Mutations in a minibinder against a Bacillales post-transcriptional regulator

Target sequence: METDDRPMTEEEWVATIEYLCNSKAEEFHLFGYEHVSGEEIWLCVSEKYGKTGQPAKHQVVNDILSLKVTKFMNFMTLSAFKGTHF

Starting binder sequence: SLRVRRLVKKFKEIVKKVKKVASKVSPKVKRDALEIVSFLEDVVESRLNSGQDASEVHKIIMAVIFALKDLLSDLEEMLAQ

A model of the two together, with the target as the first chain:
Amino acid sequence: METDDRPMTEEEWVATIEYLCNSKAEEFHLFGYEHVSGEEIWLCVSEKYGKTGQPAKHQVVNDILSLKVTKFMNFMTLSAFKGTHF
Amino acid sequence: SLRVRRLVKKFKEIVKKVKKVASKVSPKVKRDALEIVSFLEDVVESRLNSGQDASEVHKIIMAVIFALKDLLSDLEEMLAQ
């Protein structure tokens, strides 16, 4: 009957994002996209947050977990077209 | 593993709390919350059936529990207003 009603600390939140993004990257590795990093996953997921602000934490978790490889690959393609790489 | 089973029990307990509290807020909030819960239940079920290492399954269930706690907190705040 142990309950944990305390608010999530900021450190726990950062660790949660990191775990989820790394787990998503590993999922994409299983589909053959072996060079995907958790940081790239986060950049993809959080792109829209620059316009709308970061949503509630449960929505951020949902956004990471529901990310599909096609959306991620489209993000990587568009990032390359922005011309930040020579 | 015993750690994963303990987390699944905790996950089921917090799902019940979220459903109970969401039922008290409004029909729209209830429907939106239950869609999130349903997706997270599917994630947990998929990872339990995936054959992944227990430590990876544990990490994902912990993150889902954190998301559900955050959702519960939002719902309780709505009821308090």

The target was a post-transcriptional regulator from Bacillales, or possibly one domain of it. The site was mostly helical, taking in target residues from Trp13 to Glu27 and from Lys57 to Ser66, along with the N-terminal loop. The 81-residue binder faced it with helices 2 and 3. All structures and outcomes here were computed, and none was tested by experiment. Each step put one mutation into the template, meaning the best design up to that point.

The first step was D74T, in binder helix 3, and in the models it appeared to boost binding greatly. Both Asp74 and Thr74 rested against target His58, but after the mutation binder Asp70 also packed against that histidine. Removing a negative charge one turn from Asp70 may have let it settle more closely, though this was a small change in contacts for so large an effect. D74T entered the template.

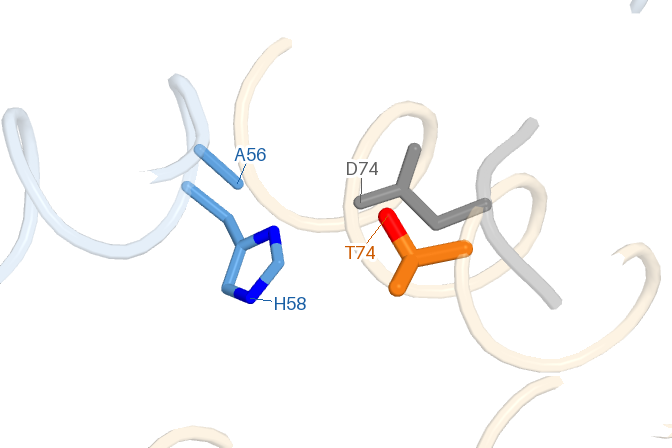
D74T beside target Ala56 and His58, with the old side chain in gray, the new one in orange and target residues in blue. The close-ups each come from a single predicted structure, whose polar contacts are dashed; the description keeps to bonds found in a majority of the models.

The binder with K10E, in helix 1, was predicted to bind about as avidly as the template. Neither lysine nor glutamate kept up a contact with the target, which probably explained why reversing the charge mattered so little. Lys10 stayed.

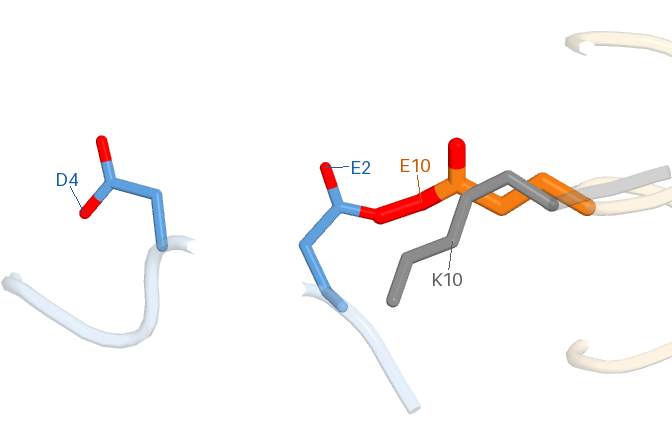
K10E with target Glu2 and Asp4.

I60Y, in helix 3, seemed to leave predicted affinity higher. Ile60 had lain against target Tyr19. Tyr60 kept that contact, hydrogen-bonded to Tyr19 through its backbone and also reached target Leu65, while binder Glu56 lost a hydrogen bond to Tyr19. The longer aromatic side chain plausibly helped by spanning the two helical parts of the site. I60Y was carried forward.

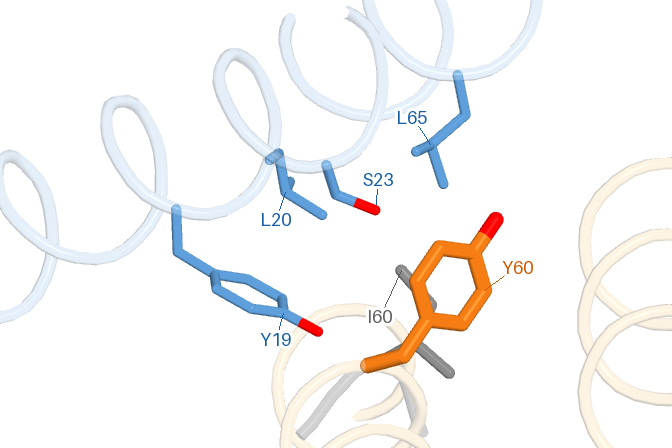
I60Y among target Tyr19, Leu20, Ser23 and Leu65.

By the calculations, K10N appeared to be neutral for binding. In this template Lys10 only grazed Thr3 in the target's N-terminal loop, and asparagine did the same. So marginal a contact presumably offered little to gain or lose, and the mutation was not kept.

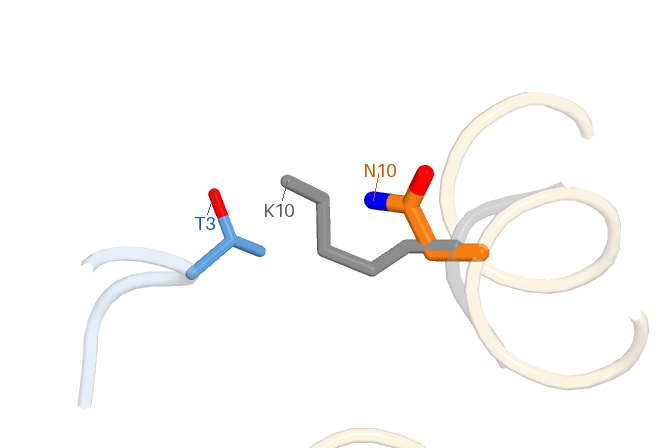
K10N near target Thr3.

With K59L, in helix 3, the binder was expected to hold the target less avidly than the template did. Lysine and leucine both leaned on target Tyr19, so the contacts did not explain the loss. Possibly the long, flexible lysine lay along the ring with its charge in water more comfortably than a branched hydrophobic residue could sit there. Lys59 was retained.

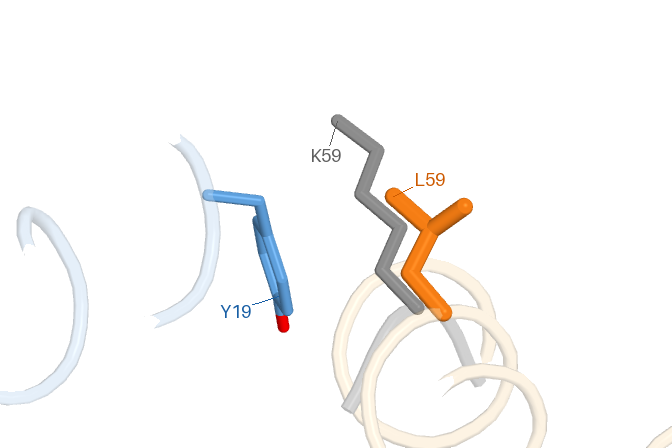
K59L beside target Tyr19.

M62E seemed to leave computed affinity where it was. Although position 62 lay in helix 3 among interface residues, neither methionine nor glutamate engaged the target in any lasting way. The template was unchanged.

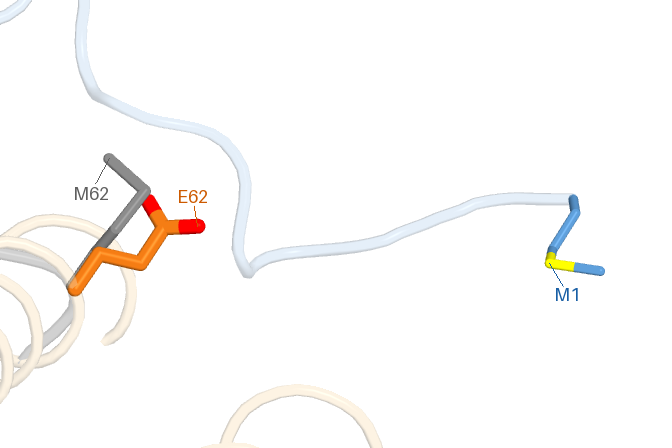
M62E with target Met1.

In the models, A67I appeared to compromise binding severely. Ala67, in the middle of helix 3, had sat against target His58 and Val61. The isoleucine variant could not be placed on the target with confidence, so its contacts were unknown. The likely reading was that the helices approached closely enough here to admit a methyl group but not a bulky, beta-branched side chain. Ala67 stayed.

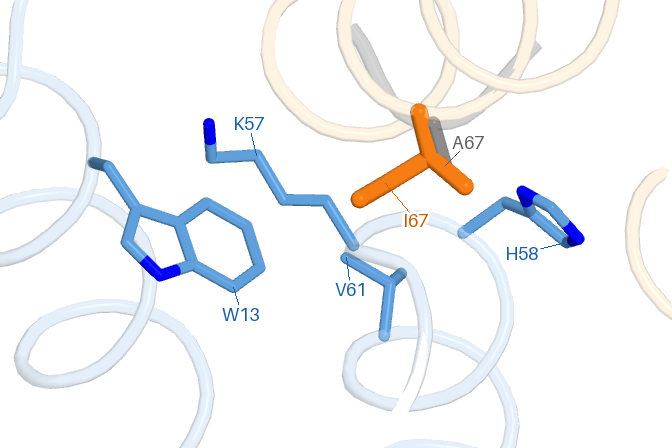
A67I laid onto the template's pose, with target Trp13, Lys57, His58 and Val61.

K10E came up again, now alongside Tyr60, and this binder was predicted to bind about as avidly as the template. Glutamate gave up the faint contact between Lys10 and target Thr3 at no evident cost. The mutation was set aside.

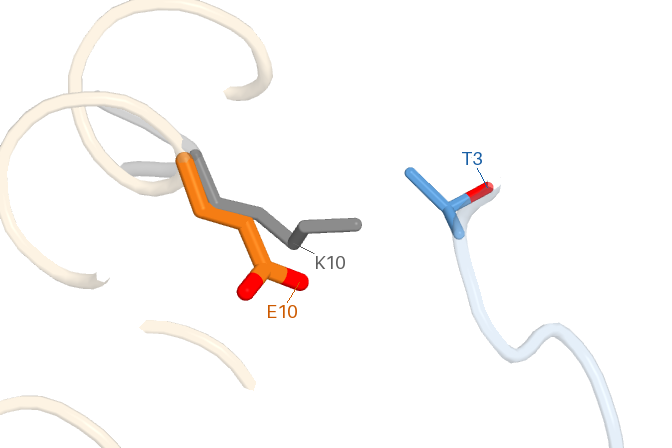
K10E near target Thr3.

D70M, in helix 3, seemed to leave predicted affinity far lower. Asp70 had hydrogen-bonded to the backbone of target Lys57 and His58, made another hydrogen bond to the His58 side chain and packed against both residues. With methionine, no reliable binding arrangement emerged. A carboxylate is well suited to accepting hydrogen bonds from the exposed backbone amides at the start of a helix, and methionine presumably could not take over that role. Asp70 was retained.

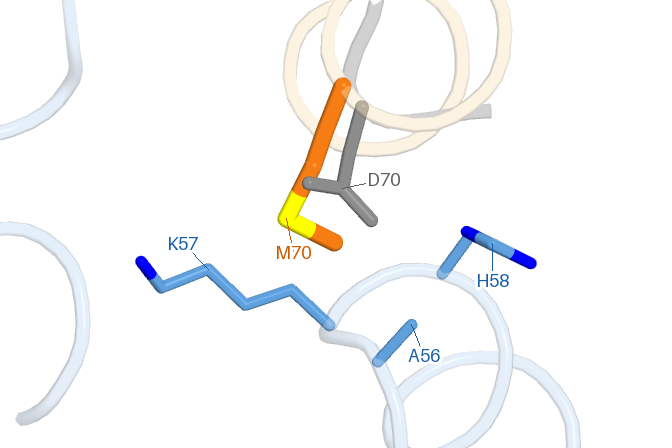
D70M superposed on the template's pose, with target Ala56, Lys57 and His58.

As modelled, F39N in helix 2 appeared to strengthen binding. Phe39 had rested on target Leu65 and Ser66. Asn39 instead formed a hydrogen bond with target Asn62, and binder Val43 came into contact with Leu65. The binder thus gained a polar interaction while still covering the leucine, which may have been why the smaller residue did better. F39N joined the template.

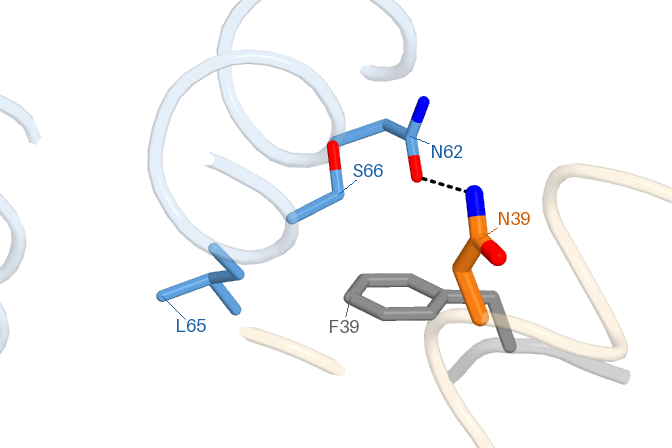
F39N facing target Asn62, Leu65 and Ser66.

The binder with F66L, in helix 3, was expected to bind about as avidly as the template. Phe66 had touched target Met8, Trp13 and Lys57, and leucine kept the first two. This suggested that hydrophobic contact with Met8 and Trp13 was enough, with or without an aromatic ring. Phe66 remained.

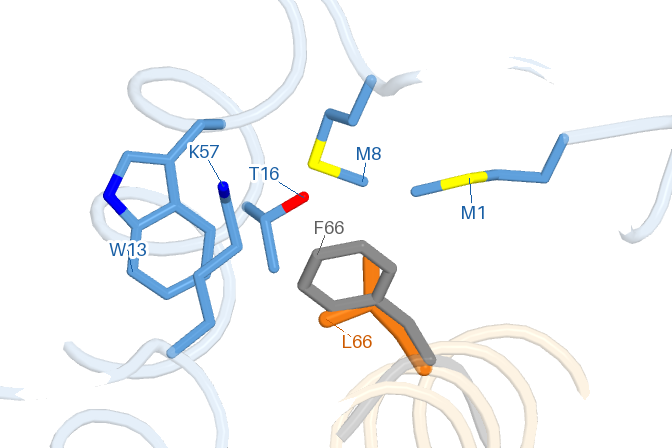
F66L among target Met1, Met8, Trp13, Thr16 and Lys57.

K69R, also in helix 3, seemed to leave modelled affinity about where it had been. Lys69 had formed a salt bridge with target Asp5 and a hydrogen bond to the backbone of target Asp4. Arginine kept only the salt bridge, so a positive charge beside this acidic loop may have sufficed. The template kept lysine.

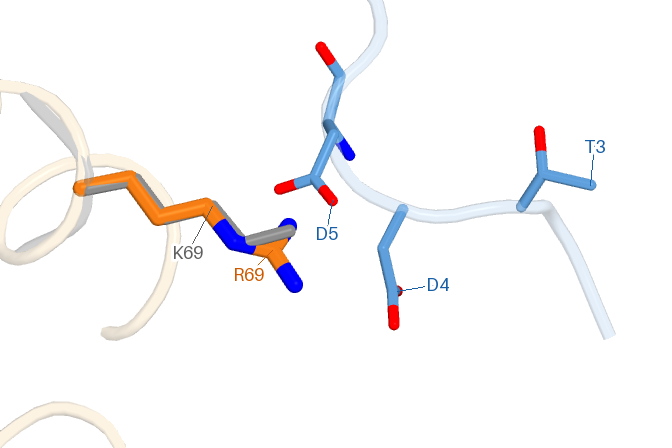
K69R beside target Thr3, Asp4 and Asp5.

By the calculations, L71K in helix 3 appeared to weaken binding sharply. Leucine and lysine both lay against target His58, so no lost contact accounted for the drop. A plausible cause was the cost of partly burying a positive charge against the histidine, where a nonpolar group had been. The mutation was dropped.

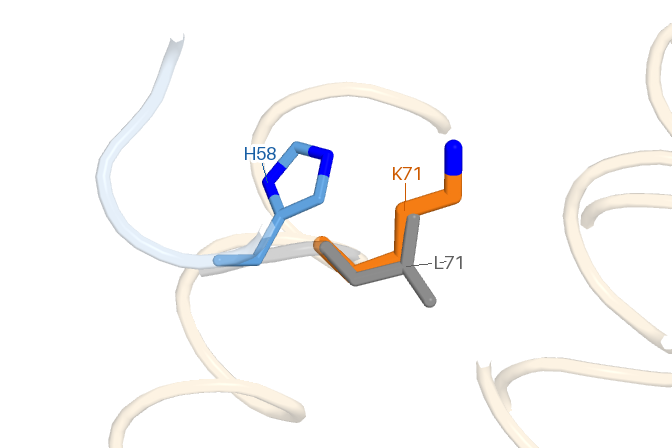
L71K beside target His58.

With L71A, the binder was predicted to bind less avidly than the template, though the loss was smaller than with lysine. Alanine still touched target His58 but had less surface to offer it. Together the two variants suggested that shrinking this hydrophobic side chain was costly and giving it a positive charge costlier still. Leu71 stayed.

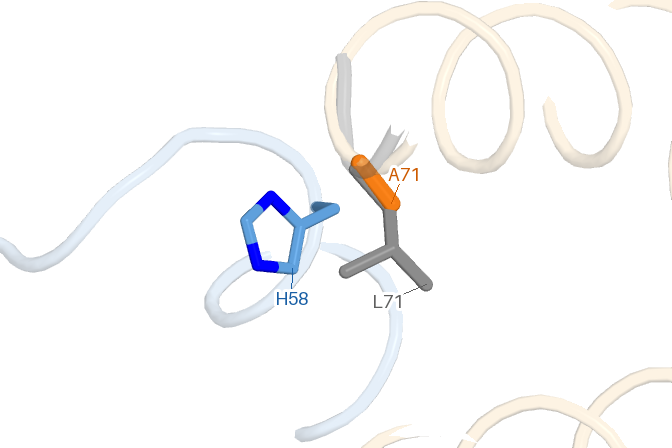
L71A beside target His58.

M62Q seemed to leave computed affinity essentially unchanged. Like methionine and glutamate before it, glutamine found no persistent partner on the target. Met62 remained in the template.

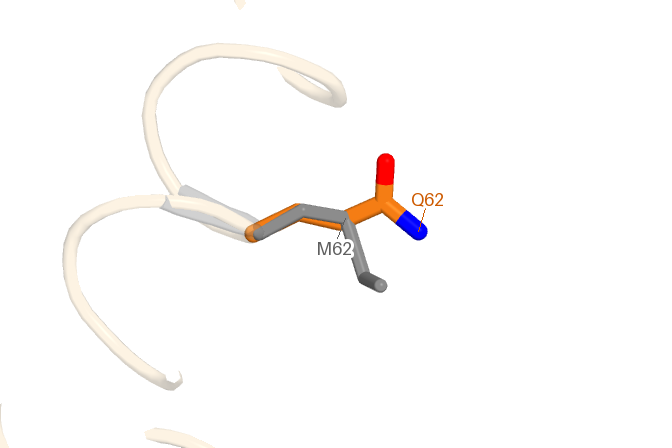
M62Q, with no target residue close enough to be drawn.

T74D restored the starting residue, and in the models it appeared to be neutral for binding. Both side chains again rested on target His58. The contacts did not explain why the reversal cost so little when D74T had gained so much. The template had since acquired Tyr60 and Asn39, and perhaps the interface no longer depended as much on position 74. Thr74 was kept.

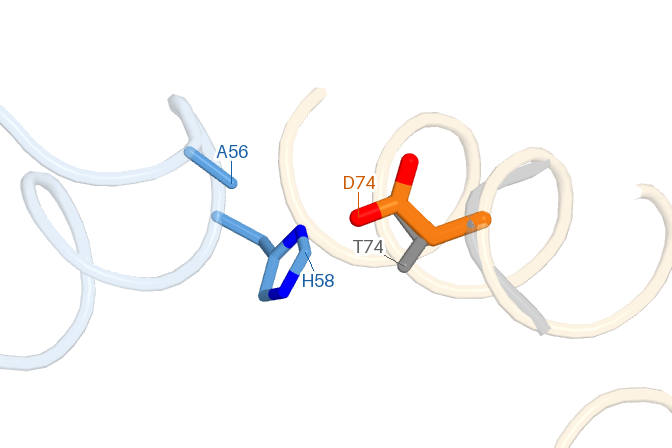
T74D beside target Ala56 and His58.

The best design overall carried D74T, I60Y and F39N. It ranked far above the starting binder, and its interface was predicted with confidence.

Final binder sequence: SLRVRRLVKKFKEIVKKVKKVASKVSPKVKRDALEIVSNLEDVVESRLNSGQDASEVHKYIMAVIFALKDLLSTLEEMLAQ

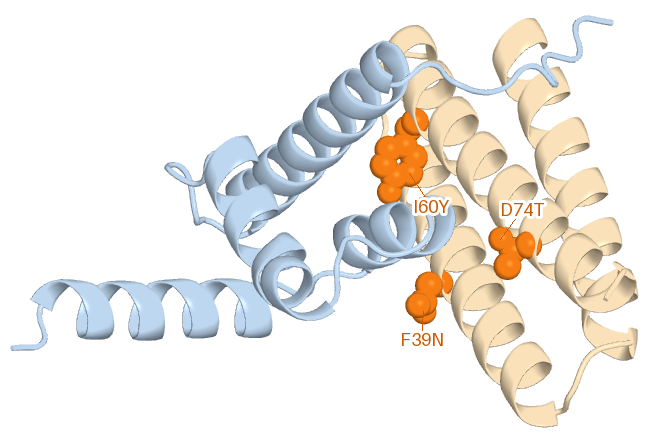
The whole final complex, with the target in pale blue, the binder in pale orange and the side chains that differ from the start as orange spheres.

Taken together, the predictions favored a binder whose helix 3 fitted closely around target His58. That meant a small residue at binder position 67, an aspartate at 70 to hydrogen-bond with target Lys57 and His58, and a full-sized hydrophobic residue such as leucine at 71. Threonine at 74 was much preferred in the starting binder, but aspartate did about as well in the later template. Elsewhere the predictions favored tyrosine at 60, reaching from target Tyr19 to Leu65, lysine over leucine at 59, and asparagine at 39 to pair with target Asn62 while binder Val43 covered Leu65.

Binder position 66 accepted either phenylalanine or leucine against target Met8 and Trp13, and position 69 accepted either lysine or arginine opposite target Asp5. Binder Arg47 bonded to target Ser23 and Glu27, and binder Ala63 sat on target Leu20, but neither was varied, so their importance remained unknown. Positions 10 and 62 were indifferent to the mutations tried. The changes the predictions most strongly disfavored were added bulk at 67, loss of the hydrogen-bonding carboxylate at 70 and a positive charge at 71.